The target is a DUF3263 domain-containing protein from Arthrobacter.

Target sequence: MISERDQQRRTCAAFRQTSLSLYELWLRYVGLGGNAGEEEVDAYLYSSLLLPAFERDMLAHAVNEFIAEQPAPPRAPYSGEGRGGS

Starting nanobody, numbered sequentially along the chain: QVQLVESGGGVVQPGRSLRLSCAASGSTSSINVMGWYRQAPGKQRELVASIRIDSGTTNYADSVKGRFTISRDNSKNTMYLQMNSLKPEDTAVYYCYAVPMRRSGGLLTLLGRYWGQGTQVTVSS

Predicted starting complex, target first:
């Protein structure tokens, strides 16, 4: 089990690596069932407020859902790729 | 185990109205939130509106507040999005979604999220 502060720092770090605005994150978060206002979410992400575990988990999930929606980076092909063609 | 089917999309002129429907079937008793996302070409998905099943609390994106209304008919397991004063900027594929949760020992646990197939809304002259 991670600490509340460790969860806050890691969620903020993940969020900062995305293209989401705070508003877009907040909308996704309330769309999952989050109860905190946009200003409370802002304060949590920048270490001015702690939130209950449910709210922290919903915020983390919203960030992770967005990350999962992003295209995977291209990978380097092997010499045999595409040869099943016809 | 939840299926969602959207309907009501179409092509309309600016300033007109549309009403989207989302019919839920299957194991619907665990659904805690329903709502609508939209995705315009070349843009990321964005939440439009949501409704909490237990309280009826609604949330709206600022871009649609005062124009769109989300509602629900419990007797038919159907959610609606009334879209008034439509603008070209509302052009998108609209997806309904549902969020099932499990209650255990006073805690809610997210079970995932179900999506509909999407319905196209086009607002143009």
């Amino acid at each position: 089990m991670i600490s509340e502060r460790d969860q806050q720092r890691r969620t903020c770090a993940a969020f900062r690596q995305t293209s989401l605005s705070l508003y877009e994150l907040w909308l996704r978060y309330v769309g999952l069932g989050g109860n905190a206002g946009e200003e409370e979410v802002d304060a949590y992400l920048y270490s001015s407020l702690l939130l209950p575990a449910f709210e922290r988990d919903m915020l983390a999930h919203a960030v992770n859902e967005f990350i999962a929606e992003q295209p995977a980076p291209p990978r380097a092909p092997y010499s045999g790729e595409g040869r099943g063609g016809s | 185990q939840v299926q969602l089917v959207e309907s009501g999309g179409g092509v309309v002129q600016p300033g007109r109205s549309l009403r989207l429907s989302c019919a839920a079937s299957g194991s619907t008793s665990s659904i805690n939130v329903m709502g609508w996302y939209r995705q315009a070409p070349g843009k990321q998905r964005e939440l439009v509106a949501s409704i909490r099943i237990d309280s009826g609390t609604t949330n709206y994106a600022d871009s649609v507040k005062g124009r769109f209304t989300i509602s629900r008919d419990n007797s038919k397991n159907t959610m609606y999005l009334q879209m008034n004063s439509l603008k070209p900027e509302d052009t998108a594929v609209y997806y309904c979604y549902a969020v099932p949760m499990r209650r255990s020992g006073g805690l809610l646990t997210l079970l995932g999220r179900y999506w509909g197939q999407g319905t196209q809304v086009t607002v143009s002259s």

All structures and binding changes here are computer predictions, not laboratory measurements.

## Variant 1: CDR2 and CDR3

With S50E and R52K in CDR2 and L110F in CDR3, predicted binding is weaker than for the starting design, which remains the incumbent. Binder R52 hydrogen-bonds to the target's G33 backbone and N35, and S50 grazes target V30 and G31. Neither replacement holds a steady contact. In a different pose, F110 leaves target H61 for N35, A36, E40 and L51, and hydrogen-bonds backbone to backbone with target L50. This new patch apparently cannot compensate.

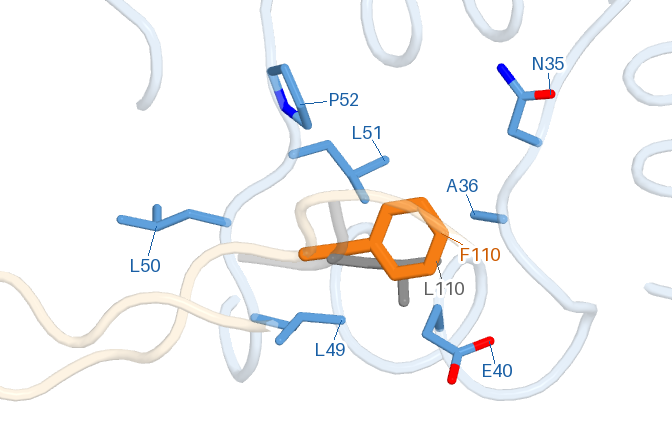
L110F near target N35, A36, E40 and L51, with the old side chain gray, the new one orange and target residues blue. The close-ups each come from a single predicted structure, whose polar contacts are dashed; a bond that most other predictions lack is treated as absent in the text.

## Variant 2: three CDR3 positions

Y97V, V99A and R113Q are expected to hurt badly, and the model cannot place the binder reliably. In the incumbent, Y97 rests against target G31 and hydrogen-bonds to its backbone, V99 and R113 touch target L32, and R113 forms a salt bridge with target E65. The mutations remove a hydroxyl, hydrophobic bulk and a charge together, so the cause cannot be singled out.

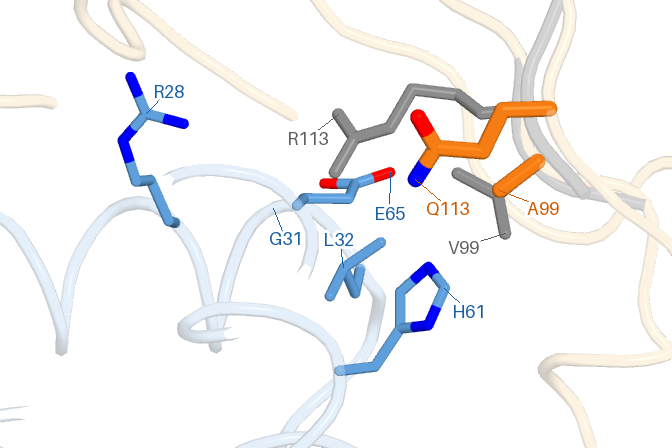
R113Q and V99A beside target G31, L32 and E65.

## Variant 3: positions 52, 59 and 108

R52Y and N59M in CDR2, with L108Y in CDR3, are far inferior by the score and yield no dependable pose. Binder N59 originally lies against target V30, while L108 has no steady partner. A rigid tyrosine at 52 may be unable to reproduce arginine's hydrogen bonds to the target's G33–N35 loop, though the other mutations could contribute.

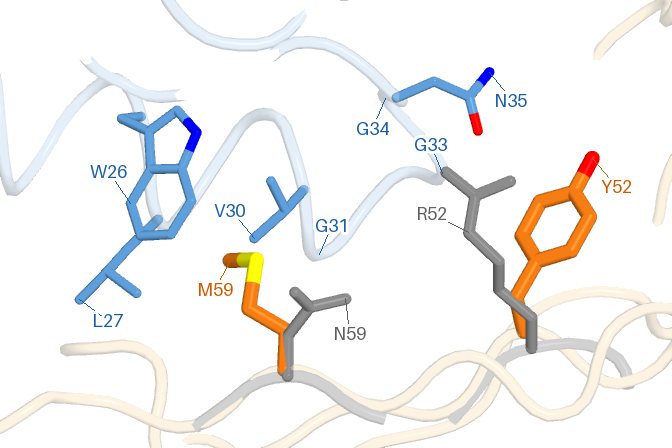
R52Y and N59M near target V30, G33 and N35.

## Variant 4: two arginines

Pairing R52Y with R113L makes predicted binding much weaker, again leaving the placement uncertain. The binder gives up the arginines that reach the target's loop and E65, and leucine cannot form a salt bridge. R52Y recurs from variant 3, which casts suspicion on it without isolating it.

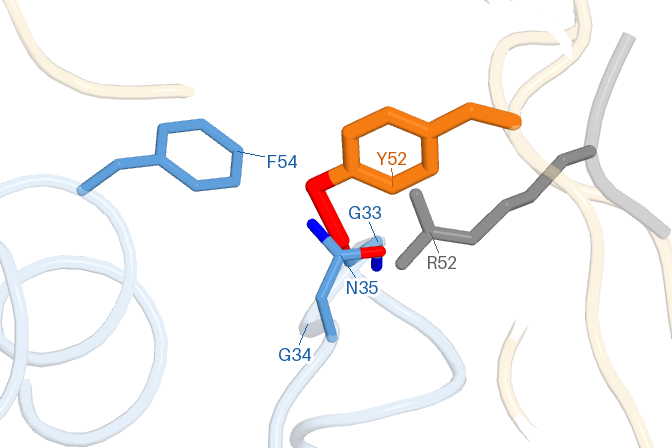
R52Y near target G33, G34, N35 and F54.

## Variant 5: charged side chains

S50E, Y97D and R113K are expected to hurt severely, and no trustworthy complex emerges. Lysine preserves the charge that pairs with target E65. The other mutations put carboxylates near target V30 and G31, where burying them against nonpolar surface and backbone carbonyls would plausibly be costly.

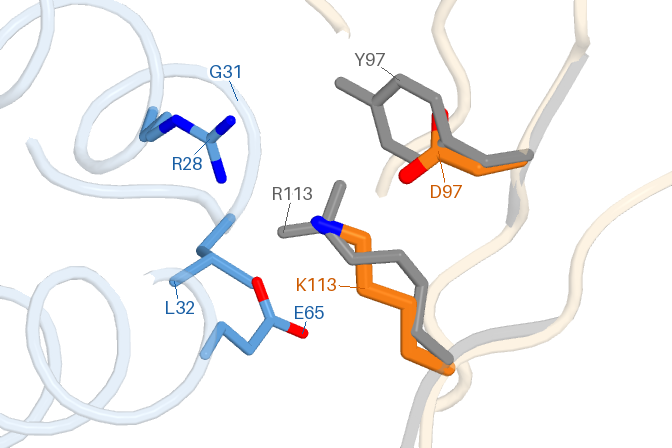
R113K and Y97D beside target G31, L32 and E65.

## Variant 6: position 101

M101F in CDR3 is superior by the score and becomes the incumbent. Neither methionine nor phenylalanine touches the target steadily, but binder L108 now meets target D57. The benefit therefore looks indirect: the stiffer aromatic side chain may help arrange CDR3 against that helix.

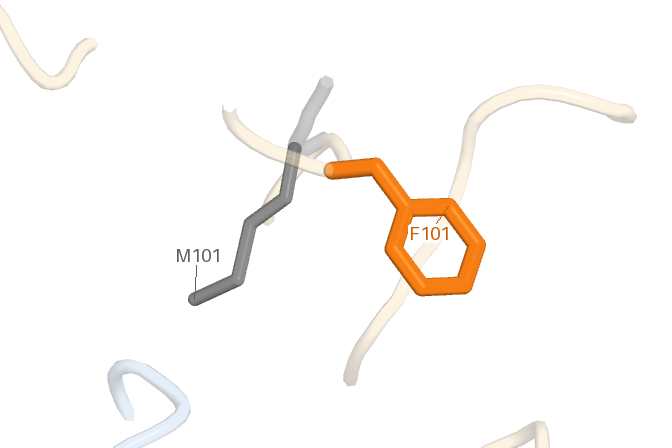
M101F, with no target residue close enough to draw.

## Variant 7: CDR1 and CDR2

Predicted binding weakens with N32I in CDR1 and S55T in CDR2, so the incumbent stands. Binder N32 skims target G33, whereas neither new side chain finds a steady partner. Binder R52 also stops nestling against target G33, binder K65 loses a hydrogen bond to target Y23, and L108 leaves target D57. The β-branched replacements may unsettle their loops in this pose.

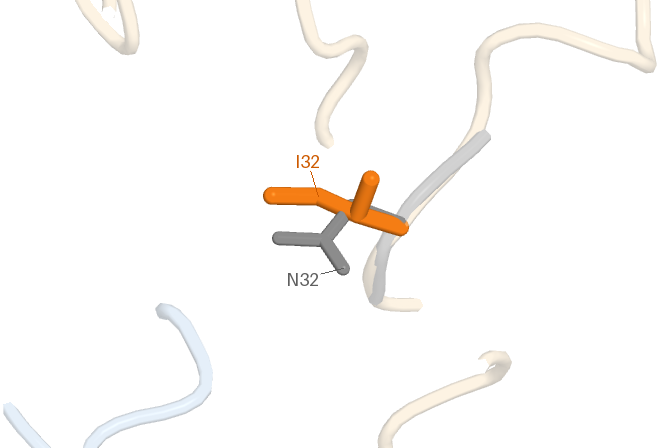
N32I, with no target residue within drawing range.

## Variant 8: positions 100 and 108

P100T and L108I in CDR3 leave the score essentially unchanged and are not kept. Isoleucine covers target F54, D57 and M58 just as leucine does, and position 100 stays out of contact. Binder F101 gains target F54 and M58, and R103 reaches F54. Those gains may be offset as binder V33 leaves target G31 and binder K65 loses its bond to target Y23.

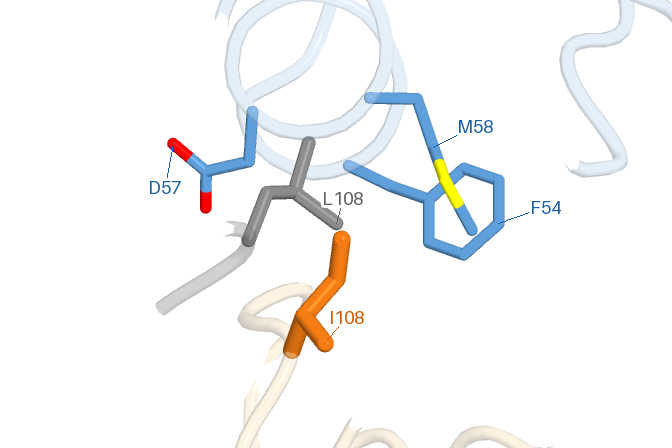
L108I against target F54, D57 and M58.

## Variant 9: positions 97 and 99

Y97W with V99T in CDR3 is far inferior by the score, with no settled binding mode. Tryptophan is bulkier and lacks the hydroxyl that tyrosine can offer the target's G31 backbone, while threonine brings polarity beside target L32. Smaller, acidic and larger replacements for Y97 have now all accompanied steep declines, suggesting a specific fit, although each came with other mutations.

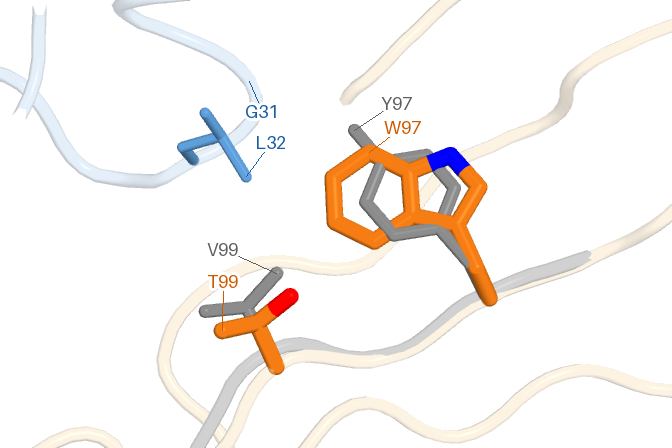
V99T and Y97W beside target G31 and L32.

## Variant 10: two histidines

S50H in CDR2 and L108H in CDR3 are expected to hurt greatly. Where serine only brushes target G31, H50 hydrogen-bonds to the target's V30 and G33 backbones and to N35. H108 hydrogen-bonds to target D57 and H61 but gives up leucine's contact with M58. The pose shifts, separating framework Q44 and R45 from target F66 and R28. Added hydrogen bonds do not guarantee a gain, perhaps because burying polar groups has its own cost.

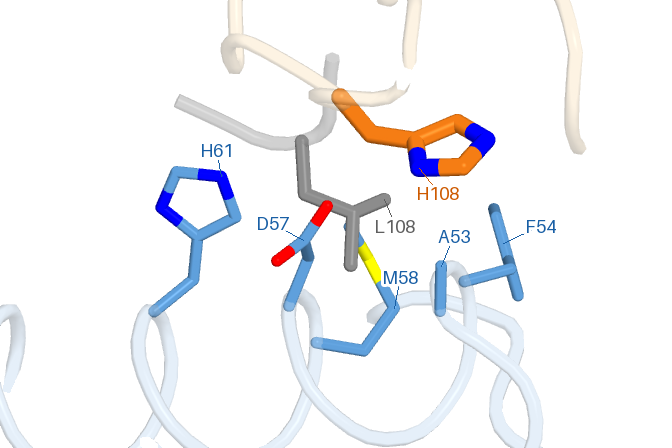
L108H near target F54, D57, M58 and H61.

## Variant 11: positions 100 and 110

P100T and L110K in CDR3 strengthen predicted binding and join M101F in the incumbent. Neither position contacts the target steadily, before or after. However, binder F101 now lies against target F54 and M58, and R103 against F54. The same contacts appear in variant 8, which shares P100T, so removing proline may free the loop to settle there. That variant scores no better, though, so P100T cannot take sole credit.

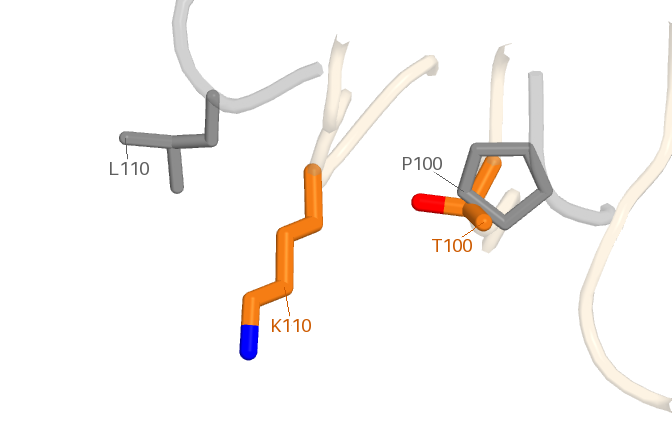
L110K and P100T, with no target residue near enough to show.

## Variant 12: all three CDRs

N32I, S55T and R103Y together are superior by the score, and all enter the incumbent. In CDR3, Y103 retains the contact with target F54 and adds contact and a hydrogen bond with target D57, a good match for a ring bearing a hydroxyl. Binder T55 now hydrogen-bonds to target N35, and I32 lightly touches target L32 and G33. The pose shifts, bringing binder V33 against target L32 and G33 while framework Q44 and R45 lose their partners.

N32I and S55T are unfavorable in variant 7, so their effect appears to depend on context. R103Y may be the difference, but P100T and L110K have also arrived since then.

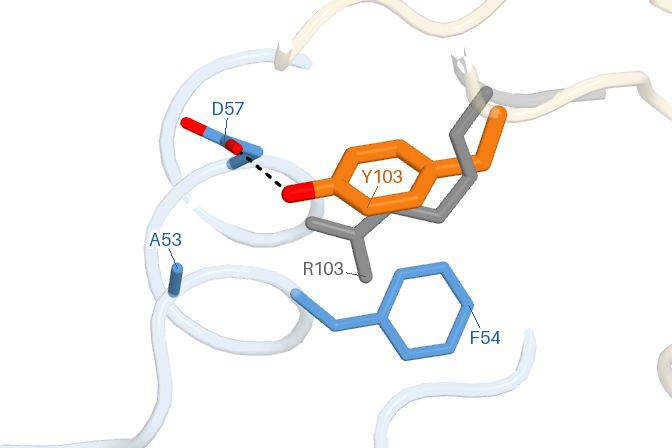
R103Y beside target A53, F54 and D57.

## Variant 13: positions 28 and 101

Predicted binding is much weaker with T28I in CDR1 and the reversion F101M. Methionine still reaches target F54 and M58, and position 28 makes no steady contact either way. The losses fall in CDR2: R52 parts from target F54 and from its salt bridge with target E55, and T55 loses its hydrogen bond to target N35. The mutated residues' own contacts do not explain this.

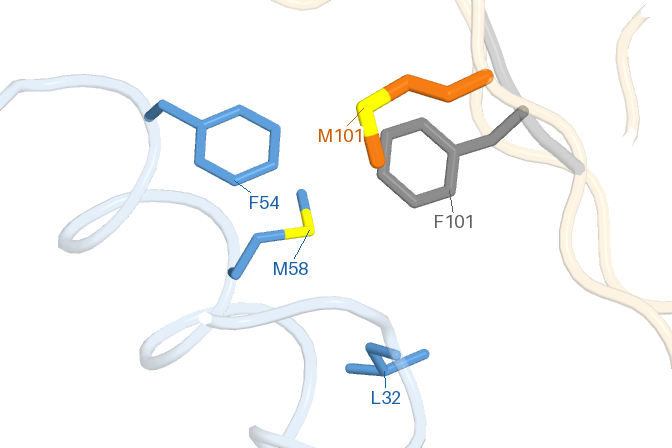
F101M near target L32, F54 and M58.

## Variant 14: positions 101 and 113

F101M with R113E in CDR3 makes little difference to the score, and the incumbent stays. M101 trades target F54 for H61 while keeping M58, and binder I32 and L108 take up contact with F54. E113 loses the salt bridge to target E65, which thus seems dispensable in this background. Since F101M is tolerated here, T28I becomes the likelier culprit in variant 13.

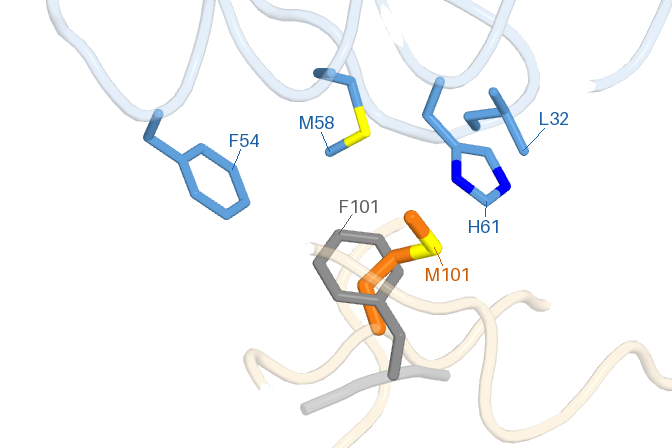
F101M among target L32, F54, M58 and H61.

## Variant 15: position 106

G106K in CDR3 is expected to hurt substantially. Glycine just grazes target D57, and lysine forms no salt bridge with it or any other steady contact. Binder R52 meanwhile loses target F54 and E55. Glycine permits backbone angles that lysine disfavors, so a distorted CDR3 may be disturbing the wider interface.

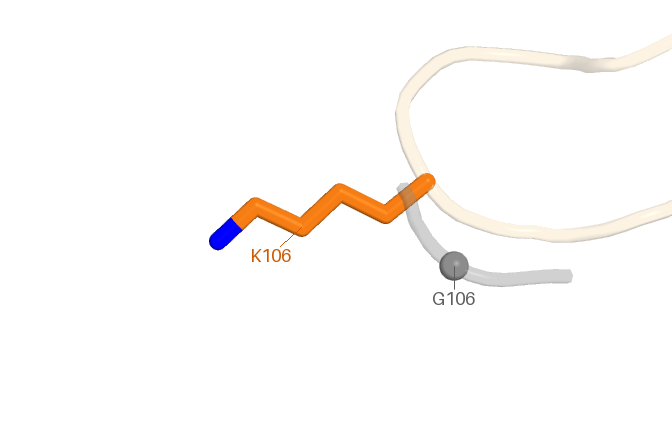
G106K, with no target residue close enough to draw.

## Variant 16: positions 28 and 112

T28I in CDR1 with G112N in CDR3 is far inferior by the score. Neither position has a steady target contact in either design. Binder V33 leaves target L32 and G33, while R45 regains its backbone hydrogen bond to target R28, a partial return to earlier contacts. T28I again accompanies a large decline, possibly through CDR1 shape, but losing a glycine could also matter.

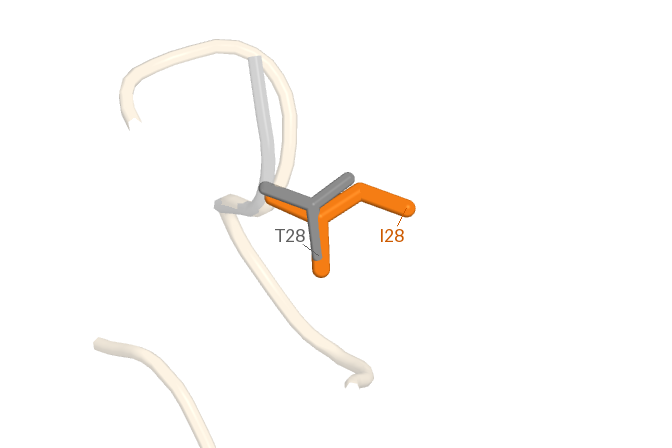
T28I, with no target residue within drawing range.

## Variant 17: position 52

R52H alone in CDR2 sharply weakens predicted binding. Arginine hydrogen-bonds to the target's G33 backbone, lies along N35 and F54, and pairs with E55. Histidine manages a hydrogen bond to the target's V30 backbone and contact with G33, and binder T55 loses its bond to target N35. Being shorter and mostly neutral, histidine probably cannot link the target's loop and helix. The earlier lysine and tyrosine variants are consistent with a need for arginine's long reach and guanidinium group.

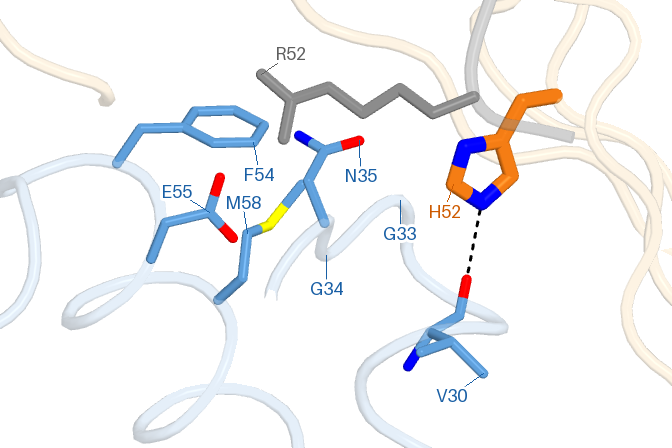
R52H near target V30, G33, N35, F54 and E55.

## Variant 18: positions 101, 102 and 113

F101M, R102T and R113E in CDR3 score about level with the incumbent and are not adopted. As in variant 14, M101 touches target M58 and H61, and binder I32 and L108 cover target F54. Position 102 has no steady contact before or after. E113 sits close to the like-charged target E65, yet no net penalty appears.

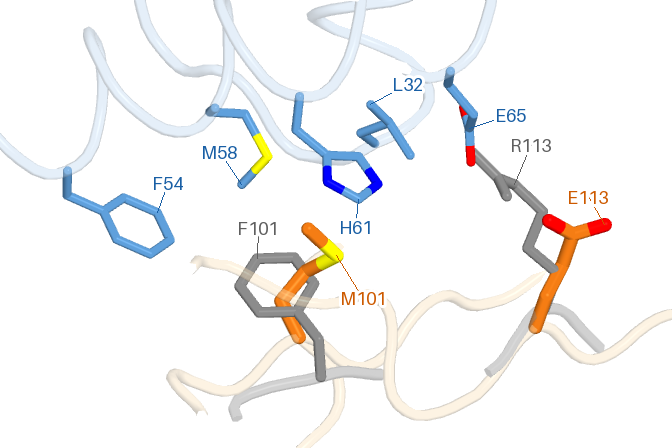
F101M and R113E near target F54, M58, H61 and E65.

## The resulting design

The best design overall is variant 12, carrying N32I, S55T, P100T, M101F, R103Y and L110K. Its predicted binding is much stronger than the starting design's, and its interface is modelled with confidence.

Final sequence: QVQLVESGGGVVQPGRSLRLSCAASGSTSSIIVMGWYRQAPGKQRELVASIRIDTGTTNYADSVKGRFTISRDNSKNTMYLQMNSLKPEDTAVYYCYAVTFRYSGGLLTKLGRYWGQGTQVTVSS

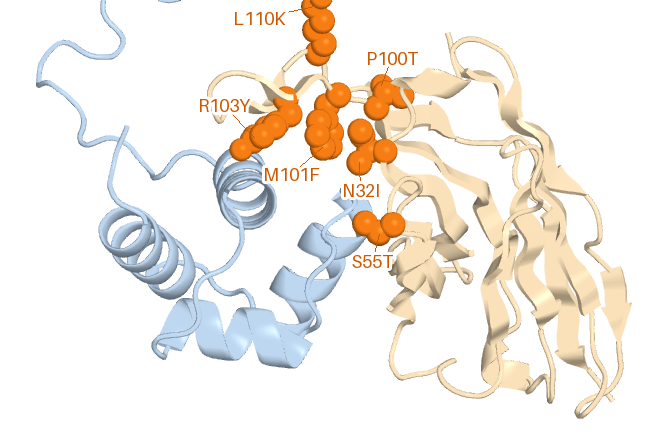
The final complex, with the target pale blue, the binder pale orange and side chains that differ from the start as orange spheres.

## What this target wants

Around the target's G31–N35 stretch, the predictions favor precise polar contacts. Binder R52 has the strongest support, linking target G33 and N35 to F54 and E55. Y97 hydrogen-bonds to the target's G31 backbone, small hydroxyl-bearing T55 and T57 engage target N35, and V33 fits against target L32 and G33. Binder L47, N59 and D62 extend the interface along the target's Y23–V30 helix face.

On the target's F54–H61 helix, the predictions favor hydrophobic CDR3 side chains: phenylalanine at 101 (methionine can be tolerated), tyrosine at 103 to cover target F54 and bond to D57, and leucines at 108 and 111. The salt bridge from binder R113 to target E65 appears optional in this design.

The predictions argue most directly against R52H and G106K. Replacing Y97, putting large polar residues at binder position 50 and introducing T28I also look unfavorable, though only combinations support this. Positions without steady target contacts still deserve care, since mutations there accompany both predicted gains and large losses.